The binder covered a surface of an IclR-ED domain-containing protein from Agrobacterium rosae that comprised an exposed strand edge, the largely nonpolar face of the adjoining sheet and part of a neighbouring helix. All structures were computed models, and every binding outcome was a prediction drawn from them rather than a measurement.

Target sequence: MWSTGLPSRSTGPAIIHQVKAFYIRTEGNHLCVVRSRVNRNHSCFVDVGVSVSLSHGGSAASVLQAYSEPDNPLFQDVRENGYSITRGERLRHYASISIPLFDADRTFLGALTISALSVDATNEDFFGFADLLLERFNDPGLRRGLSSGFQD

Starting binder sequence: DETLEIAVPTDSGKYVKIEIPVTKDMPVDELAKKVNEEIKEARKNGSSVSESSKSSSIKLGLKKAKKLLKKGNLEKIAVIAQILLFLVLANL

Here is the predicted structure of the unmutated complex.
Amino acid sequence: MWSTGLPSRSTGPAIIHQVKAFYIRTEGNHLCVVRSRVNRNHSCFVDVGVSVSLSHGGSAASVLQAYSEPDNPLFQDVRENGYSITRGERLRHYASISIPLFDADRTFLGALTISALSVDATNEDFFGFADLLLERFNDPGLRRGLSSGFQD
Amino acid sequence: DETLEIAVPTDSGKYVKIEIPVTKDMPVDELAKKVNEEIKEARKNGSSVSESSKSSSIKLGLKKAKKLLKKGNLEKIAVIAQILLFLVLANL
Repeated sequence: MWSTGLPSRSTGPAIIHQVKAFYIRTEGNHLCVVRSRVNRNHSCFVDVGVSVSLSHGGSAASVLQAYSEPDNPLFQDVRENGYSITRGERLRHYASISIPLFDADRTFLGALTISALSVDATNEDFFGFADLLLERFNDPGLRRGLSSGFQD
Repeated sequence: DETLEIAVPTDSGKYVKIEIPVTKDMPVDELAKKVNEEIKEARKNGSSVSESSKSSSIKLGLKKAKKLLKKGNLEKIAVIAQILLFLVLANL
């Protein structure tokens, strides 16, 4: 799909409407600490730094619970798959994929999420996004540069 | 064009929201350096990035956020912000 030159299903509009975010868990809530958004109609998303209950659902909430509650059987599939895809759980017109991020000590950090309009992104599109995210974390050049900025 | 929004814990114990505009032509390493510099400045000054960031910090539930964002977590957030910026520039 993504290797055919022009995307056959996800065009520039789907990319334009994407929201990329990183969430951490705060007790029974989750908190968006980093977000990248197009300056368009995404005002329905809760602002950065505001806590929202995990009970509202969504792919980020599922990942956060799966990796912070390792004995909870409700999230075993998420742990086995290494991702969560949900549609319309938090926002009716949006779908999202989330993956867990870990630090070098193998400590769970939080959930990296890509959200898009549900009509613009198939599960296959989301799998492609997940592969790109994982590839970027394994890029030695990018990882080295980011570590240098970190240690100051 | 996109906007990168980051919640930064400060020495005063408040969060400030910083916003960094991202253009598609901006080199990734230049943007990563800018993100790291702005995070460090916001953390050092406690309130100085913008007046709107000051208002957002009050709304962020200071005590909960402070407890969860240790110094190491802030640095990891900066790395994740750089990864998100790279994905934006790659037109994911």

In the starting model, the binder's first strand paired with the target backbone at Val33, Arg35 and Arg37. Its third helix lay across target Lys20, Phe22, Val34 and Leu112, and its final residue reached Phe129 and Leu132. Each step mutated the incumbent, the best design so far, and was compared with it.

## Step 1

With L68W, Q82N and L92I, predicted binding was essentially unchanged, and the starting design remained the incumbent. In the binder's second helix, Trp68 kept leucine's contact with target Ile24, added Phe22 and Leu109, and hydrogen-bonded to the Leu109 backbone. Asn82, in the third helix, only grazed target Phe137. Terminal Ile92 stayed against target Phe129 and Leu132, while its backbone hydrogen bond moved from Gln18 to Lys20.

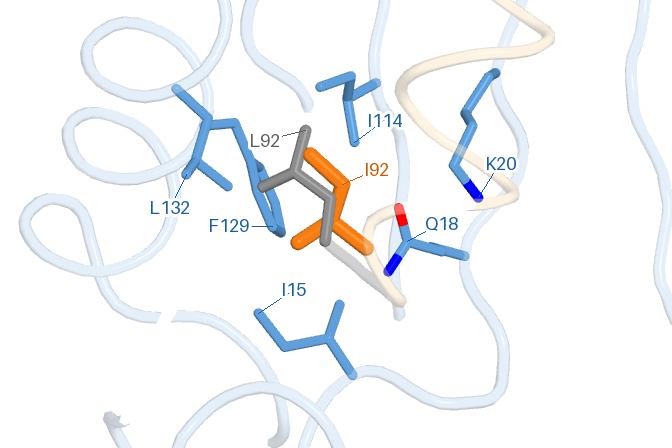
L92I near target Gln18, Lys20, Phe129 and Leu132, with the old side chain gray, the new one orange and target residues blue. These views use one predicted model apiece and draw its polar contacts as dashes; some don't hold up in repeat predictions, and the text doesn't count them.

## Step 2

The combination K54P, L84I and L92I was predicted to bind better and became the incumbent. Binder loop position 54 had no lasting target contact as either residue. In the third helix, Ile84 retained leucine's partners, target Lys20, Ala21, Val34 and Leu112, and Ile92 behaved as in step 1. Binder Ile83 and Leu87 gained contact with target Leu112, suggesting a closer nonpolar fit, although no single mutation could be credited.

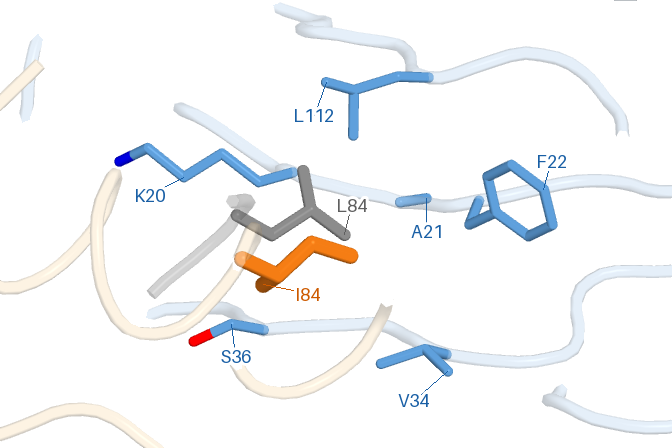
L84I among target Lys20, Ala21, Val34 and Leu112.

## Step 3

V79F alone made no appreciable difference to predicted binding and was not kept. In the binder's third helix, valine had brushed target Leu146, whereas phenylalanine reached Phe137 and Asp139. The site apparently had room for a ring without rewarding it.

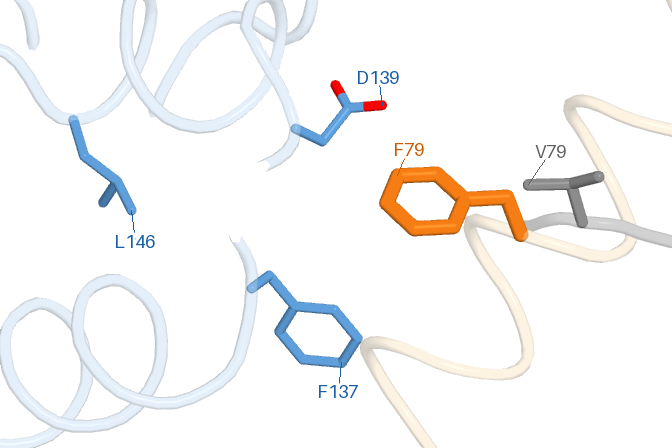
V79F beside target Phe137, Asp139 and Leu146.

## Step 4

A variant carrying D1W, A81M and I92V was predicted to bind worse and was discarded. The pose shifted. Binder Trp1, like the aspartate before it, only skimmed the target near Val38, and Met81 in the third helix lost alanine's faint contact with target Val34. Val92 lacked isoleucine's contacts with target Lys20, Phe129 and Leu132, so release of the binder's tail may have contributed.

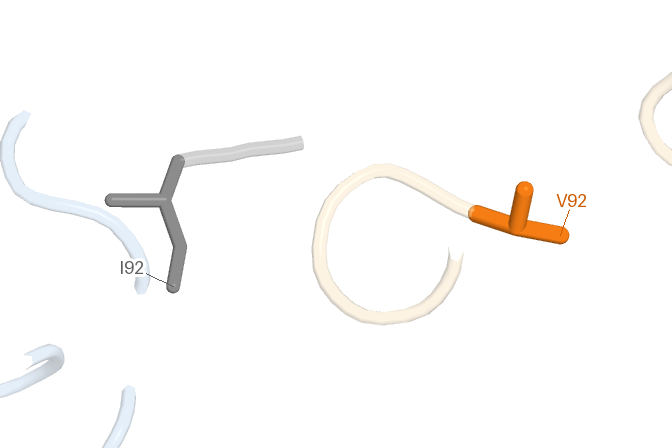
I92V, with the old binder laid onto the new pose and no target residue close enough to draw.

## Step 5

L4F, L60M and A90G together gave worse predicted binding, leaving the incumbent in place. On the binder's first strand, Phe4 pressed against target Lys20, Arg35 and Ser36, an area leucine had only grazed. Loop residue Met60 reached target Glu27, and position 90 stayed out of contact. Binder Glu5 lost its salt bridge to target Arg37, and Gly90 may have weakened the third helix.

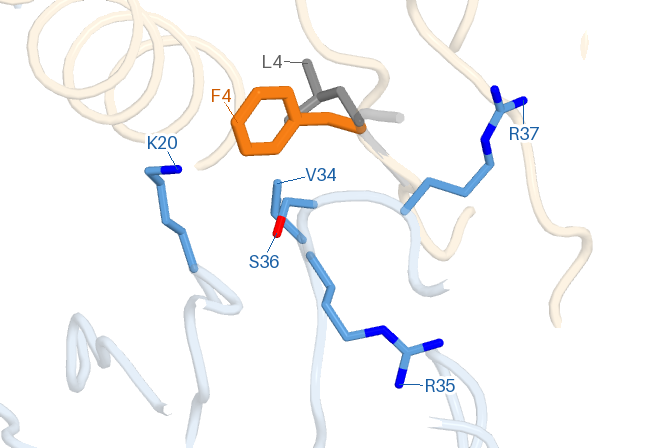
L4F near target Lys20, Arg35 and Ser36.

## Step 6

Y15E, A65G and I84L yielded a design predicted to bind far worse, and it was dropped. No reliable pose emerged, so new contacts could not be assigned. Previously, binder Tyr15 (second strand) and Ala65 (second helix) had both lightly touched target Leu31. Because Leu84 had sat against the target sheet in the starting design, the new charge or the helical glycine seemed likelier causes.

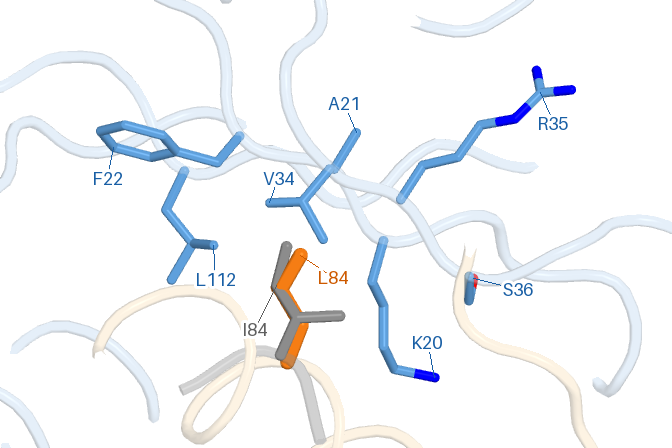
I84L with target Lys20, Ala21, Val34 and Leu112.

## Step 7

The model predicted worse binding for L4Y, I84F and L87V, which were not retained. Binder Tyr4 rested against target Val34 and Ser36. In the third helix, Phe84 added target Phe22 to isoleucine's partners, while the shorter Val87 exchanged Lys20 and Leu133 for Phe137. The pose shifted and binder Glu5 lost its salt bridge to target Arg37, possibly because the added rings displaced the strand.

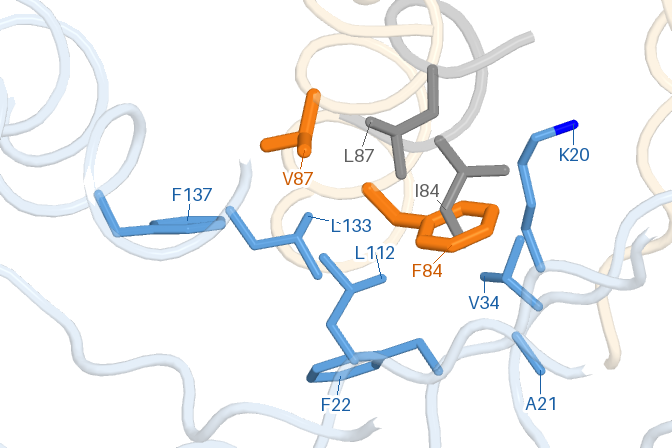
I84F and L87V near target Lys20, Phe22, Leu112, Leu133 and Phe137.

## Step 8

L89Y on its own was predicted to bind better and was carried forward. Neither residue at this third-helix position held a persistent target contact. Elsewhere, binder Lys17 moved away from the like charge of target Arg35 and met Val48, while binder Ile92 lost its hydrogen bond to target Lys20. The effect was presumably indirect, and the contacts did not clearly explain it.

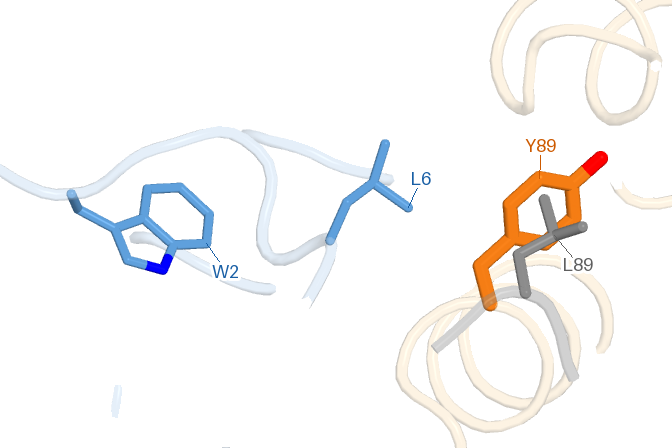
L89Y with target Trp2 and Leu6.

## Step 9

Introducing E5D, L68Q and L74G produced worse predicted binding, so the incumbent stood. On the binder's first strand, Asp5 preserved the salt bridges to target Arg35 and Arg37. Gln68 traded nonpolar contact with target Ile24 for a hydrogen bond to Asp103, and Gly74 gave up contact with target Phe150. The pose shifted, perhaps because removing the leucines loosened the binder's helices.

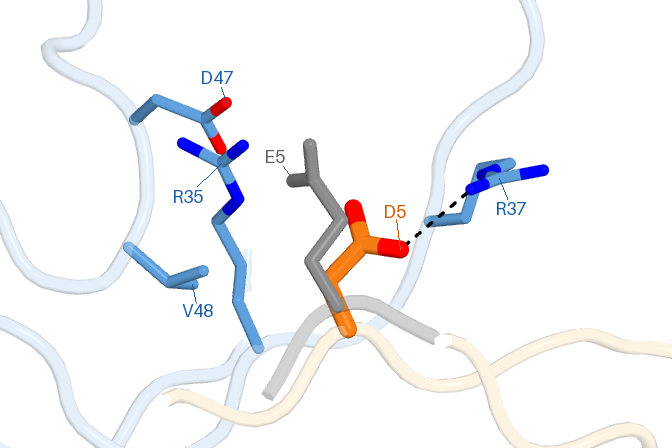
E5D near target Arg35, Arg37, Asp47 and Val48.

## Step 10

With L62S, L68W and F86Y, the binder was predicted to bind better, and this variant became the incumbent. Binder loop position 62 remained out of contact, and Trp68, unlike in step 1, made no lasting contact, losing leucine's hold on target Ile24. In the third helix, Tyr86 stayed against target Arg136 and added a hydrogen bond to it. A hydroxyl-bearing ring suits arginine, but its contribution was not isolated.

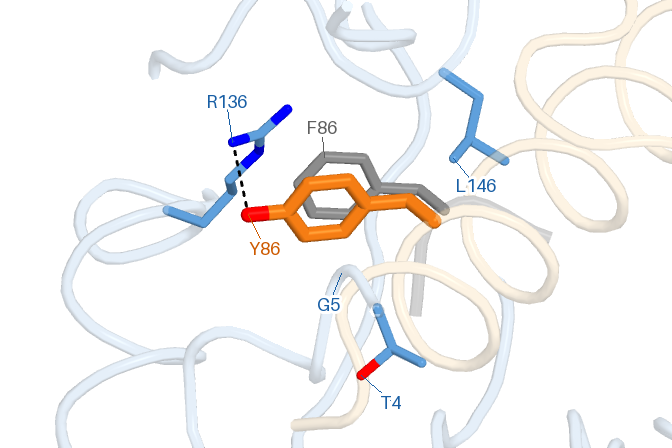
F86Y beside target Arg136 and Leu146.

## Step 11

The single mutation I6R was predicted to bind far worse and was rejected. Isoleucine on the binder's first strand had nestled against target Val34, whereas arginine only brushed Val33, Val34 and Val48. A long, charged side chain was probably a poor match for these nonpolar neighbours.

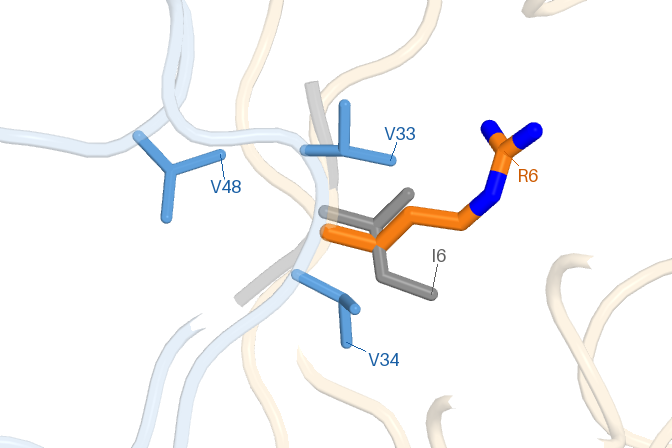
I6R near target Val33, Val34 and Val48.

## Step 12

L4I, I80L and L87K led to far worse predicted binding and were set aside. The binder adopted a different pose, although Ile4 still grazed the target strand. In the third helix, Leu80 lost isoleucine's contacts with target Phe22 and Val34, and Lys87 lost leucine's with Lys20 and Leu133. Placing a positive charge near target Lys20 plausibly contributed.

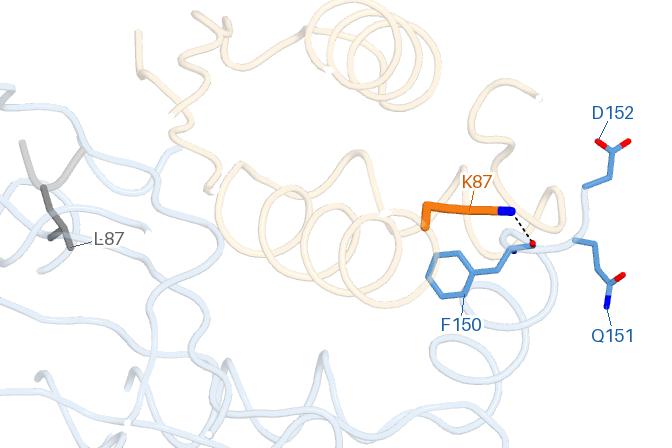
L87K with target Phe150, Gln151 and Asp152, the old binder laid onto the new pose.

## Step 13

The T3S, Y15F and V79F variant was predicted to bind worse and did not replace the incumbent. Binder Ser3 kept the backbone pairing with target Arg37, Phe15 stayed against target Leu31 and Gly49, and Phe79 added target Gly145 to Leu146. The pose shifted and binder Lys17 lost close contact with target Asp47, but the largely conserved contacts offered little explanation.

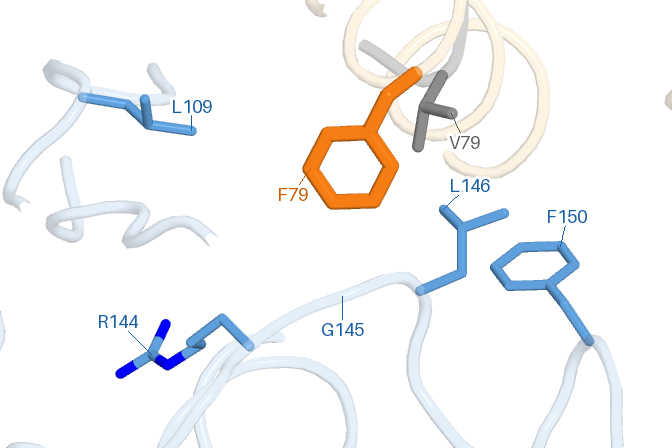
V79F near target Gly145, Leu146 and Phe150.

## Step 14

Far worse binding was predicted for Y15S, I80F and V88Q, and none was kept. Binder Ser15 lost tyrosine's contact with target Leu31 and scarcely reached Gly49. In the third helix, Phe80 kept target Phe22 but exchanged Val34 for Leu109, while Gln88 gained a hydrogen bond to target Lys20. The lost nonpolar contacts may have outweighed that bond.

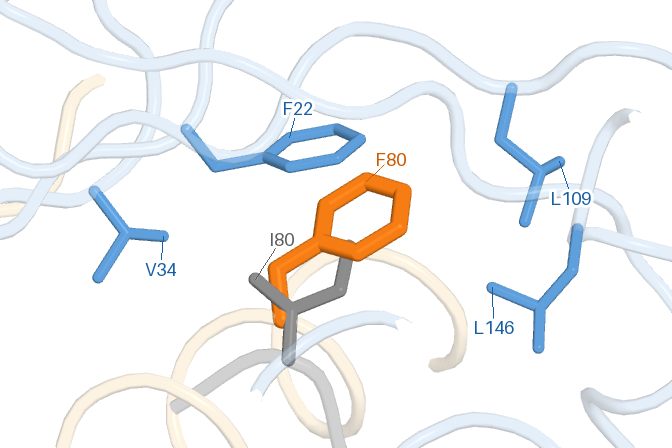
I80F among target Phe22, Val34, Leu109 and Leu146.

## Step 15

L4K alone was predicted to bind far worse and was discarded. Leucine on the binder's first strand had only skimmed target Arg35 and Ser36, yet with lysine the complex could not be modelled reliably. Repulsion from nearby target Lys20, Arg35 and Arg37 was a plausible cause.

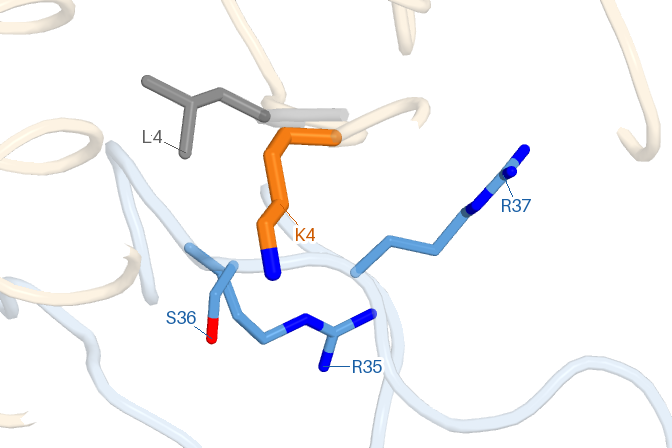
L4K near target Arg35, Ser36 and Arg37, the variant laid onto the earlier design's pose.

## Step 16

E5D, A7G and I92M left predicted binding about level, and the incumbent was retained. Binder Asp5 kept the salt bridge to target Arg35 and added one to Arg37. Gly7 maintained backbone pairing with target Val33 but lost Val48, and Met92 lost isoleucine's contacts with target Phe129 and Leu132. Gains and losses may have cancelled.

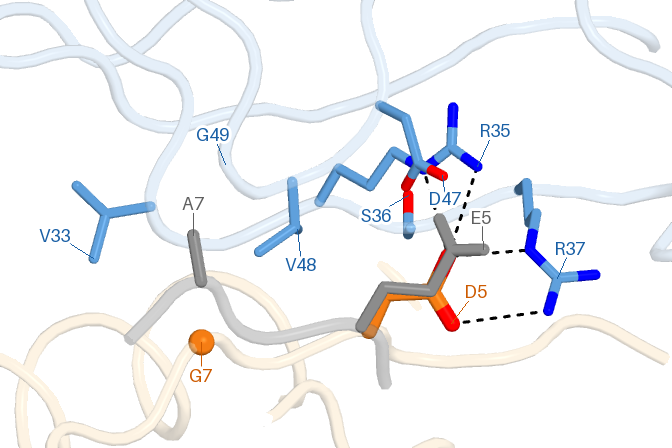
E5D and A7G along target Val33, Arg35, Arg37 and Val48.

## Final design and target preferences

The best design came from step 10 and carried K54P, L62S, L68W, L84I, F86Y, L89Y and L92I. It was predicted to bind far better than the starting design, with a confidently modelled interface.

Final binder sequence: DETLEIAVPTDSGKYVKIEIPVTKDMPVDELAKKVNEEIKEARKNGSSVSESSPSSSIKLGSKKAKKWLKKGNLEKIAVIAQIILYLVYANI

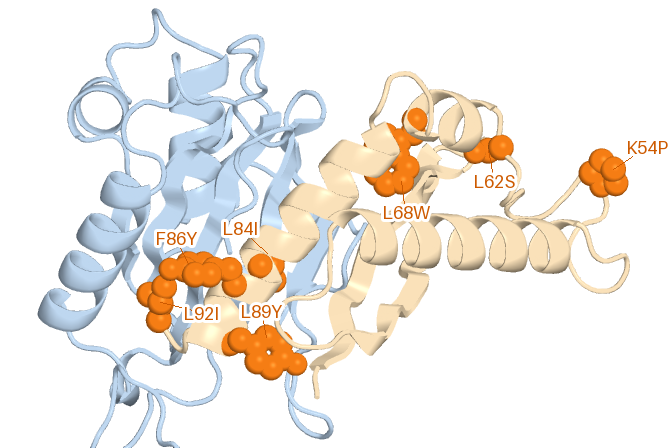
The final complex, with the target pale blue, the binder pale orange and side chains differing from the start as orange spheres.

The predictions favored a binder strand whose positions 3, 5 and 7 paired with the backbone of target Arg37, Arg35 and Val33. Its accompanying side chains were an acid at 5 for target Arg35, leucine at 4 and isoleucine at 6 against target Val34. On the second strand, binder Tyr15 covered target Leu31, and binder Lys17 paired with target Asp47.

Along the third helix, the favored designs placed medium-sized aliphatic residues at 80, 83, 84 and 87 against target Phe22, Val34, Leu112, Leu133 and Phe137. Binder Lys76 and Tyr86 supplied polar partners for target Asp103 and Arg136, and Tyr89 helped without steady contact. Binder Ile92 covered target Phe129 and Leu132, although that contact did not appear essential.

The predictions most clearly disfavored lysine at binder position 4 and arginine at 6. Evidence from combined mutations also argued, less firmly, against lysine at 87, rings at 4, 80 or 84, loss of the ring at 15 and new glycines in the helices.